Interviewer: The target is a bacterial 4Fe-4S ferredoxin-type domain-containing protein: MPEVKISERFCKGCGLCVWACPKGVLEISLKANAAGIRPAVPKVDVECTACLNCAVICPDAAVEVYK

The starting antibody Fv, numbered sequentially along each chain, is: VH: QVQLQETGGGLVQPGGSMKISCVTSGFTLSDYSMSWVRQSPGKGLEWVAEIRRKSLLYTTYYAPSVKGRFTVSRDDSQNMVYLQMNNLRAEDTGIYYCAQSENGPSGMDYWGQGTTVTVSS VL: DIVLTQTPLTLPVSPGQRATISCRASQSSIFAGLNLLNWYQQKPGQPPKLLVHAASKLASGVPARFSGSGSGTDFTLTIHPVEPEDFATYYCQQVEFESSTFGGGTKLEIK

Co-folded model of the target and the binder:
């Protein structure tokens, strides 16, 4: 199954990947991390189709897509 | 079976206020960003405002021509999107459409029939 | 601000011919890898109807005689063959994260 992973280290919480996903796989976390950032996180039970929009759009190279 | 219906348009004087609504059905509103687009008589389309879906935390964006005067909002539980328009000007006259934006860079698949706002003395 | 310039403003064609409509952006989207340009058809008294998204992907139910192409700043909508129901006004739209812009429109007219 395709899977998307977000690096908490690199993600700045801009929301671009959430916006770019045509299947609604991602959301902005309600919980800020230790750096005060609300990162993008994958939703439970939403299927990724490995379209790569999220990885292409991310300005911080925080997104990896596994096929 | 997606349906969008704008209501609340009419005549208003310059400097006045008006609130228009979009009633939605046939889809889960919280999953979709929603936009307002206007069209003045004899002119093209102009994007006005968008309110993002729940997964993008309902953030709002406005065209420069309306920023500070217009407020977009939503009530997902009642299937409603709203546009509050203050300090109206003659150039705000037009047909106002609500439109369902799909996720991300996708287009606006579904549009209402529009409601007419006329700003005139 | 991105400005979309559509050419021509009015395009007379006969049914059965090819129509080509151009949309030029004043600058490329910062998301150029996603081709954030859409095309709409609008007939009098009706709302716009989405034809093409992501520059080249046909919306559901749109006939194959419509096609979109282009990238960066230069995009085209092609209709071949033109059918009588295709006479309408066509708009391009460029999408950014916090805004959107429409072109001025191209009216496709019977020749």
């Amino acid at each position: 199954m395709p899977e998307v992973k977000i690096s908490e280290r690199f993600c700045k919480g801009c929301g671009l990947c959430v916006w770019a996903c045509p299947k609604g796989v991602l959301e902005i976390s309600l919980k800020a991390n230790a750096a005060g950032i609300r990162p993008a996180v994958p939703k439970v039970d939403v299927e990724c189709t490995a379209c790569l929009n999220c990885a292409v759009i991310c300005p911080d190279a925080a997104v990896e897509v596994y096929k | 079976q997606v349906q969008l219906q704008e209501t609340g348009g009419g005549l208003v004087q310059p400097g006045g206020s008006m609130k228009i609504s979009c009633v939605t059905s046939g889809f889960t509103l919280s999953d979709y960003s929603m936009s307002w687009v206007r069209q003045s008589p004899g002119k093209g389309l102009e994007w006005v405002a968008e309110i993002r879906r729940k997964s993008l935390l309902y953030t709002t964006y406005y065209a420069p021509s309306v920023k500070g005067r217009f407020t977009v909002s939503r009530d997902d539980s009642q299937n409603m999107v709203y546009l509050q328009m203050n300090n109206l000007r003659a150039e705000d006259t037009g047909i106002y459409y609500c439109a369902q934006s799909e996720n991300g860079p996708s287009g606006m698949d579904y549009w209402g029939q529009g409601t007419t706002v006329t700003v005139s003395s | 601000d991105i400005v979309l310039t559509q050419t021509p403003l009015t395009l007379p064609v006969s049914p059965g011919q090819r129509a080509t409509i151009s949309c030029r952006a004043s600058q490329s989207s910062i998301f150029a890898g996603l081709n954030l340009l859409n095309w709409y058809q609008q007939k009098p008294g009706q709302p716009p109807k989405l034809l093409v998204h992501a520059a080249s992907k046909l919306a559901s139910g749109v006939p194959a005689r419509f096609s979109g192409s282009g990238s960066g700043t230069d995009f085209t909508l092609t209709i071949h063959p033109v059918e009588p129901e295709d006479f309408a006004t066509y708009y391009c739209q460029q999408v950014e994260f916090e805004s959107s812009t429409f072109g001025g429109g191209t009216k496709l007219e019977i020749k």

Designer: All structures and outcomes here come from computational prediction, not measurement.

Interviewer: Do heavy R52Y and P105L together weaken binding?

Designer: Yes, they are predicted to. Originally, heavy Arg52 rests against target Trp19, and heavy Pro105 against target Ala20. The variant has no reliable placement on the target, so I can't describe new contacts or separate the swaps. The start remains the running best.

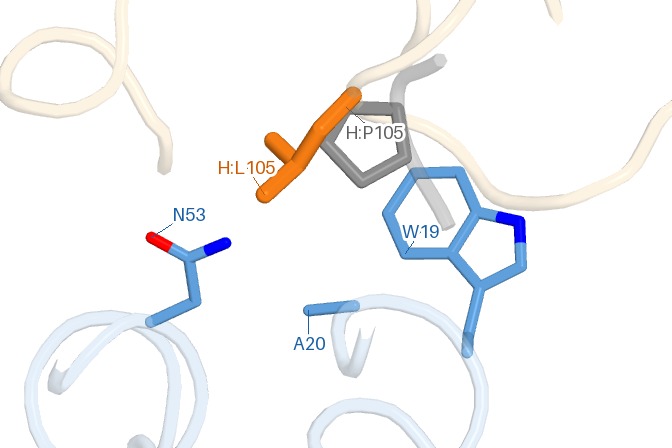
Heavy P105L near target Trp19, Ala20 and Asn53, with the old side chain gray, the new one orange and target residues blue. Dashes in these pictures mark polar contacts in a single prediction; the text follows the consensus of the predictions, so the two can differ.

Interviewer: Are light L34F and F97L likely to harm binding?

Designer: Yes, likely harmful. Light Leu34 lies against target Asn53, Val56 and Ile57, while light Phe97 covers target Gly15, Leu16 and Trp19. No dependable complex emerges. Adding bulk at one contact and removing it at another may spoil the fit.

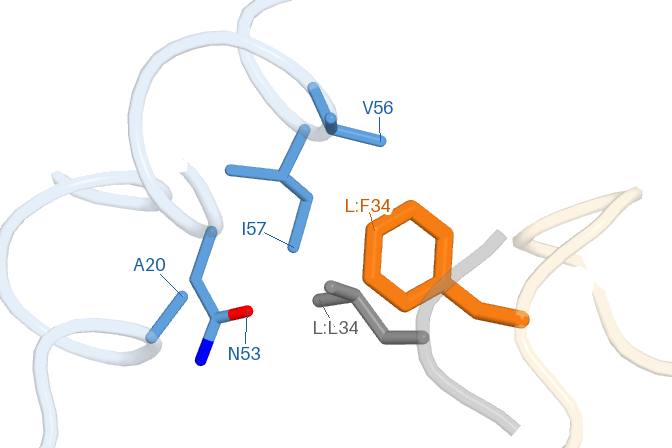
Light L34F near target Asn53, Val56 and Ile57.

Interviewer: With heavy S55D, heavy S101V and light E96W, is the variant expected to keep, gain or lose binding?

Designer: It's likely to gain, and becomes the running best. Like the serine, heavy Asp55 touches target Glu27, but it adds a salt bridge to target Lys43. Heavy Val101 makes no lasting contact, and light Trp96 only grazes target Trp19, as the glutamate did. Heavy Pro105 now reaches that tryptophan, while heavy Asn103 loses its hydrogen bond to target Pro22's backbone. The charge pairing plausibly helps, though no swap is isolated.

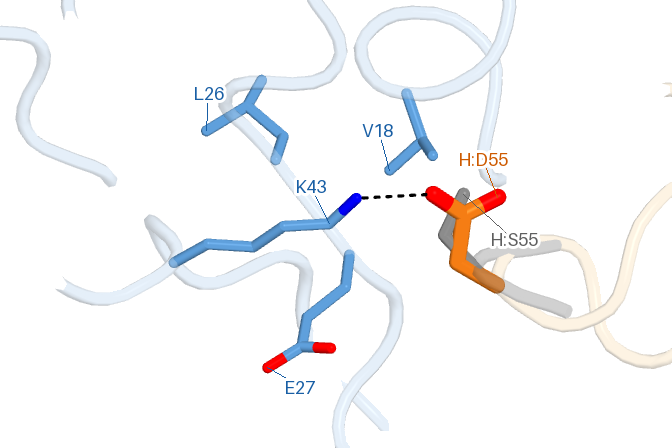
Heavy S55D near target Glu27 and Lys43.

Interviewer: Is heavy L56M with light F31L and F97L an upgrade?

Designer: No, it's a predicted downgrade. Heavy Met56 keeps the leucine's contacts with target Val18 and Trp19. But light Leu31 loses target Leu16, and light Leu97 touches only Leu16, giving up target Gly15 and Trp19. Thinner coverage of this hydrophobic patch may be the cost.

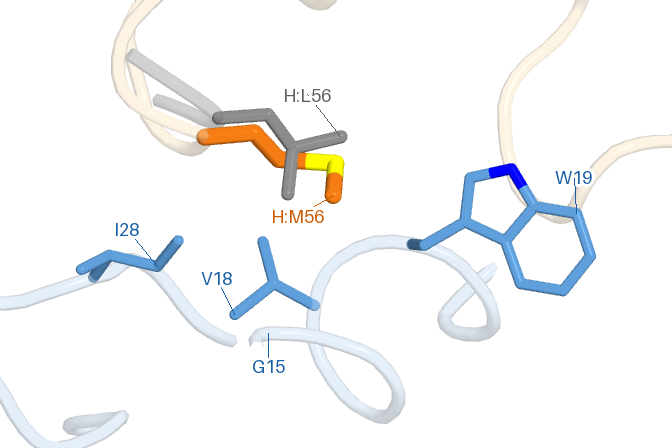
Heavy L56M near target Val18 and Trp19.

Interviewer: Will the target be bound less tightly after heavy N103I with light F31L and N35D?

Designer: No, more tightly, by prediction, so all three carry forward. Light Leu31 trades target Leu16 and Trp19 for Ala20 and keeps Ile57. Heavy Ile103 only brushes target Pro22 and its neighbors, where asparagine sat against the proline, and light Asp35 has no stable contact. Light Ala32 replaces light Leu34 against target Asn53, and light Val95 eases off target Trp19. These shifts don't clearly explain the gain.

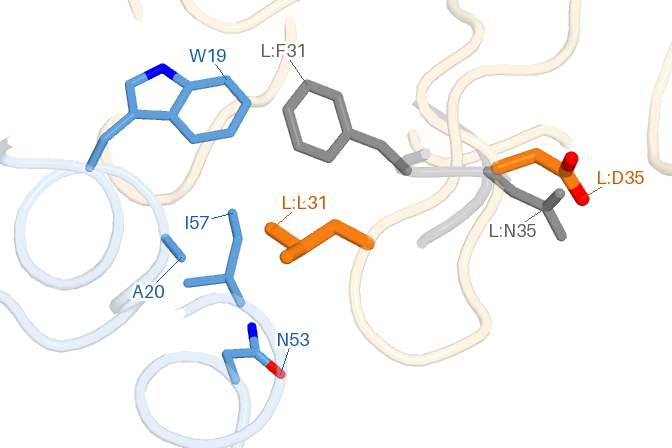
Light F31L and N35D near target Trp19, Ala20, Asn53 and Ile57, with the old binder overlaid on the new pose.

Interviewer: Do light W96Y and F97A weaken or strengthen binding?

Designer: They weaken predicted binding sharply. Light Tyr96 skims target Trp19, much as the tryptophan did. Light Ala97 keeps Trp19 but loses target Gly15 and Leu16, although heavy Arg52 gains contact with Trp19. A methyl group probably can't cover the surface that a phenyl ring does.

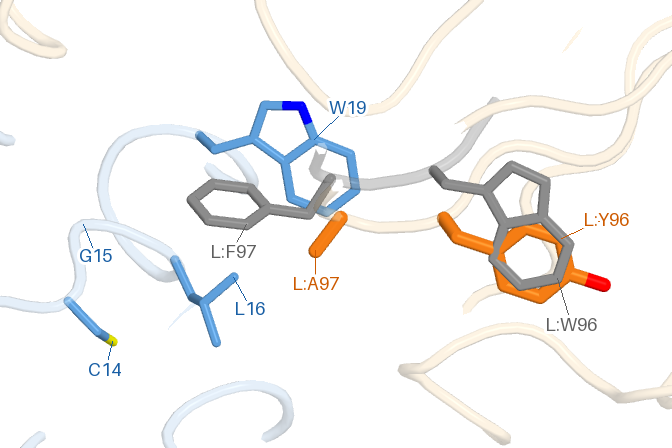
Light F97A and W96Y near target Gly15, Leu16 and Trp19.

Interviewer: Does heavy G104K with light L31I and F97I weaken binding?

Designer: Yes, greatly, in the prediction. Heavy Gly104 sits lightly beside the target stretch from Trp19 to Pro22, light Leu31 meets target Ala20 and Ile57, and light Phe97 covers its usual patch. The variant finds no convincing position. Lysine may crowd the glycine's spot, but either isoleucine could also contribute.

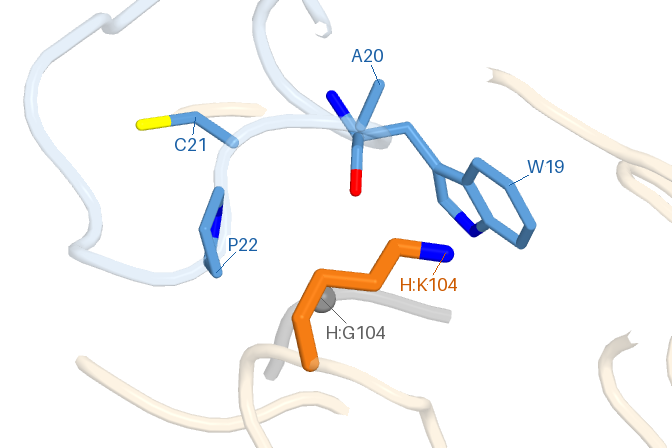
Heavy G104K near target Trp19, Ala20, Cys21 and Pro22.

Interviewer: Are heavy G104N and light L31F likely to be harmful?

Designer: Yes, that's the prediction. Heavy Asn104 adds a hydrogen bond to target Ala20's backbone and leans on Ala20 and Pro22. Light Phe31 exchanges target Ala20 for Trp19. Meanwhile, heavy Pro105 loses both of those target residues, so the new bond may come at the expense of the loop's fit.

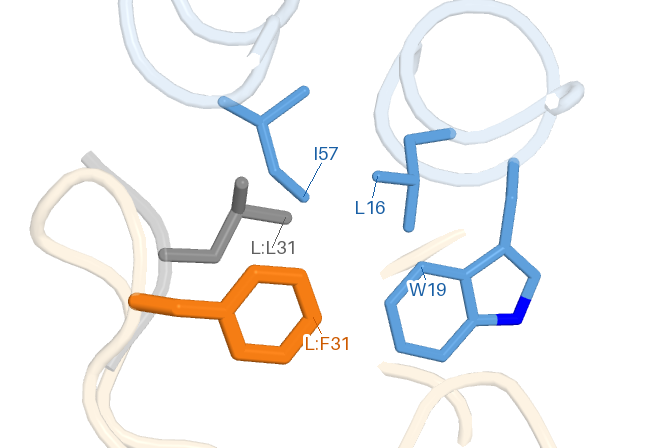
Light L31F near target Leu16, Trp19 and Ile57, with the old binder overlaid on the new pose.

Interviewer: Should heavy I103V and G104R with light V95I keep, gain or lose binding?

Designer: They're likely to lose binding. Heavy Val103 and light Ile95 stay at the margins of the interface, like their predecessors. Heavy Arg104 presses on target Pro22 in place of glycine's light touch across Trp19 to Pro22. Again, I suspect this loop needs glycine's small size or flexibility.

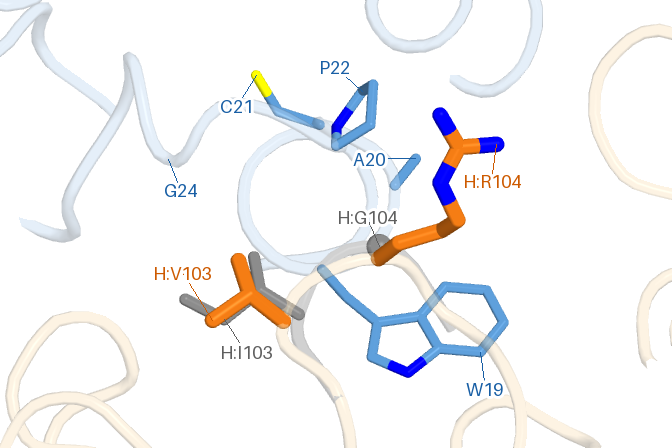
Heavy I103V and G104R near target Trp19, Ala20, Pro22 and Gly24.

Interviewer: Are heavy L56F and G104S with light F97I an upgrade over the running best?

Designer: No, a steep predicted downgrade. Heavy Leu56 and light Phe97 both touch target Gly15 and Trp19, with heavy Gly104 also near that tryptophan. The variant yields no trustworthy complex. Reshaping three of the tryptophan's neighbors at once may be too disruptive.

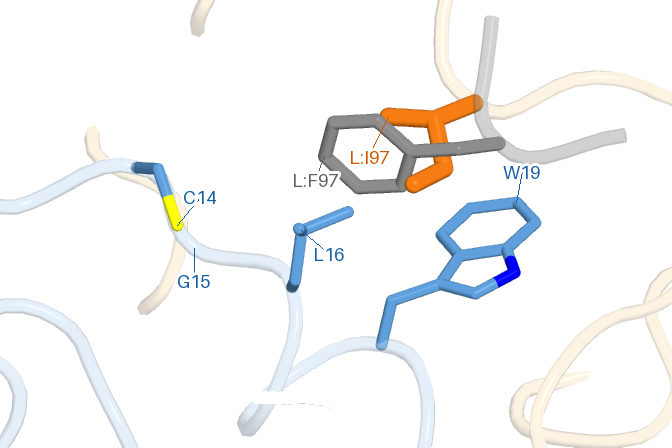
Light F97I near target Gly15, Leu16 and Trp19.

Interviewer: Will the target be held less tightly after heavy D55T with light A32G and F97I?

Designer: Yes, far less tightly, as modelled. In the running best, heavy Asp55 has its salt bridge to target Lys43 and a backbone hydrogen bond with target Ile28, while light Ala32 touches target Asn53. The swaps remove the charge, the methyl group and light Phe97's ring. The variant's position is too uncertain to show which loss matters.

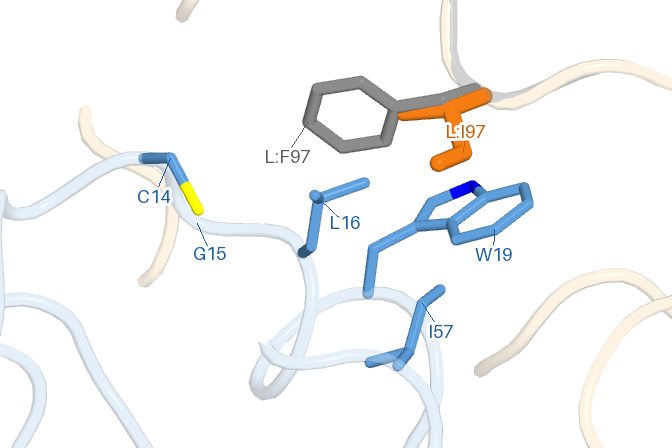
Light F97I near target Gly15, Leu16 and Trp19, with the variant overlaid on the earlier design's pose.

Interviewer: Does heavy L57K weaken or strengthen binding?

Designer: It weakens predicted binding severely, and here one swap is responsible. Heavy Leu57 nestles against target Ile28, while the lysine variant has no reliable placement. I infer that a compact hydrophobic side chain suits that isoleucine better than a long, charged one.

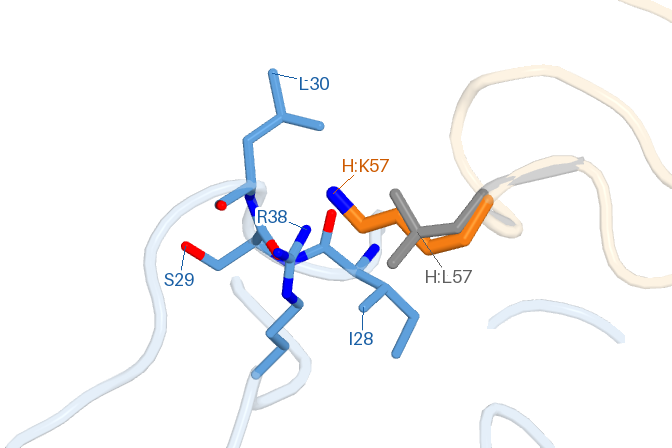
Heavy L57K near target Ile28, Leu30 and Arg38, with the variant overlaid on the earlier design's pose.

Interviewer: Do heavy R53S and light V95I weaken binding?

Designer: No, they're predicted to strengthen it, giving a new running best. Heavy Ser53 gives up arginine's hydrogen bond to target Val18's backbone, and light Ile95 still just grazes target Trp19. Heavy Asp55 sits less snugly against target Lys43 and close to the like-charged target Glu27. The contacts don't account for the improvement.

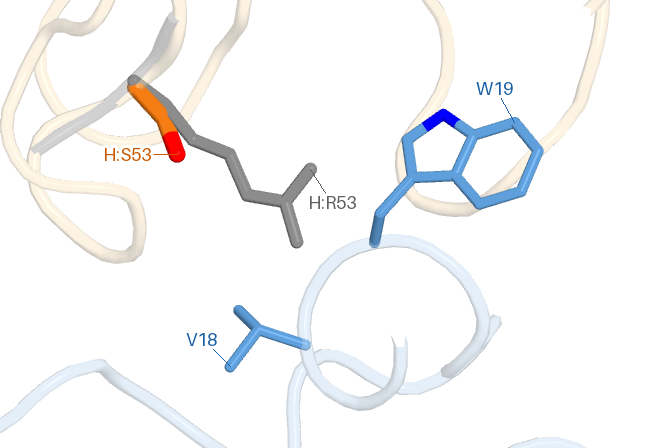
Heavy R53S near target Val18 and Trp19.

Interviewer: Is heavy L57Y with light L36E and F97L likely to be harmful?

Designer: Yes, likely very harmful. The swaps alter heavy Leu57 against target Ile28, and light Leu36 and Phe97 against target Trp19. No credible complex results. Extra bulk, a charge in a nonpolar spot and a lost ring could each play a part.

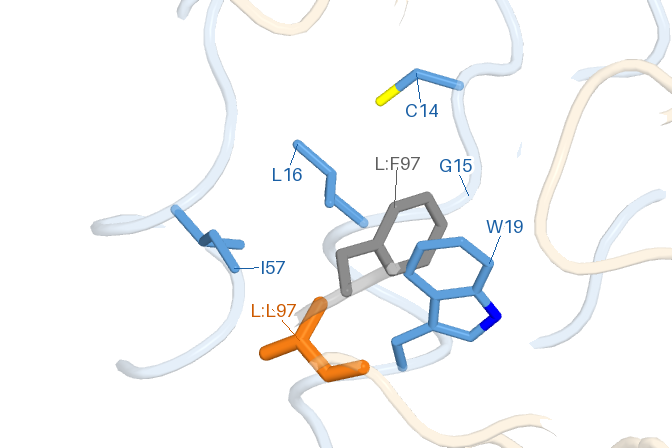
Light F97L near target Gly15, Leu16 and Trp19.

Interviewer: Is heavy R52Y alone expected to keep, gain or lose binding?

Designer: It's likely to gain, and is kept. Heavy Arg52 by now only brushes target Trp19, whereas tyrosine settles against it, although light Leu36 loses that contact. An aromatic partner seems to suit the tryptophan. This casts suspicion on heavy P105L in the first variant, though the surrounding sequence has since changed.

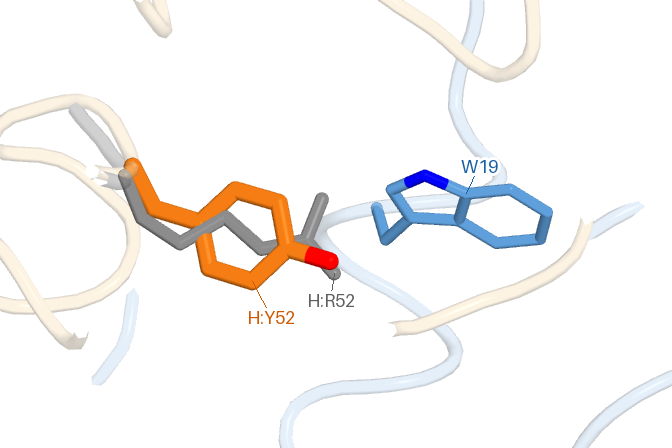
Heavy R52Y near target Trp19.

Interviewer: Which design is best overall?

Designer: That one, with a confidently modelled interface and far better predicted binding than the start. It carries heavy R52Y, R53S, S55D, S101V and N103I, plus light F31L, N35D, V95I and E96W.

Its sequence is: VH: QVQLQETGGGLVQPGGSMKISCVTSGFTLSDYSMSWVRQSPGKGLEWVAEIYSKDLLYTTYYAPSVKGRFTVSRDDSQNMVYLQMNNLRAEDTGIYYCAQVEIGPSGMDYWGQGTTVTVSS VL: DIVLTQTPLTLPVSPGQRATISCRASQSSILAGLDLLNWYQQKPGQPPKLLVHAASKLASGVPARFSGSGSGTDFTLTIHPVEPEDFATYYCQQIWFESSTFGGGTKLEIK

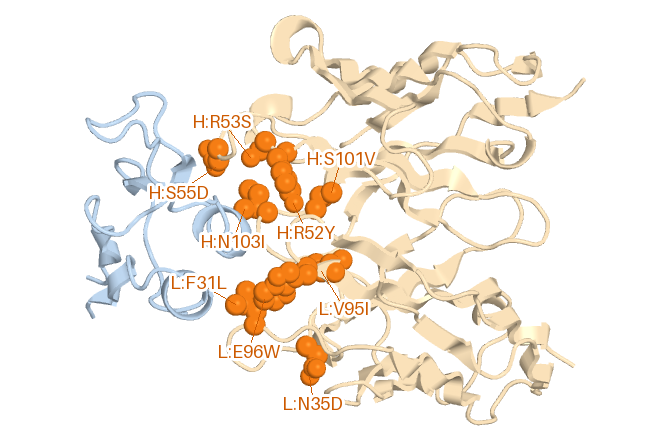
The whole final complex, with the target pale blue, the binder pale orange and side chains that differ from the start as orange spheres.

Interviewer: What does this target want from a binder?

Designer: The predictions favor surrounding target Trp19 with aromatic and nonpolar side chains: heavy Tyr52, Leu56 and Pro105, and light Trp96 and Phe97. Nearby, light Leu31 covers target Ala20, Asn53 and Ile57. At the other edge, they favor hydrophobic heavy Leu57 against target Ile28, and acidic heavy Asp55 paired with target Lys43, despite the nearby target Glu27.

They disfavor lysine at heavy 57, any side chain at heavy 104, and smaller, nonaromatic replacements for light Phe97. Every variant altering heavy Gly104 or light Phe97 fares worse, though always with other swaps present. Overall, the predictions seem to reward a close nonpolar fit more than additional hydrogen bonds.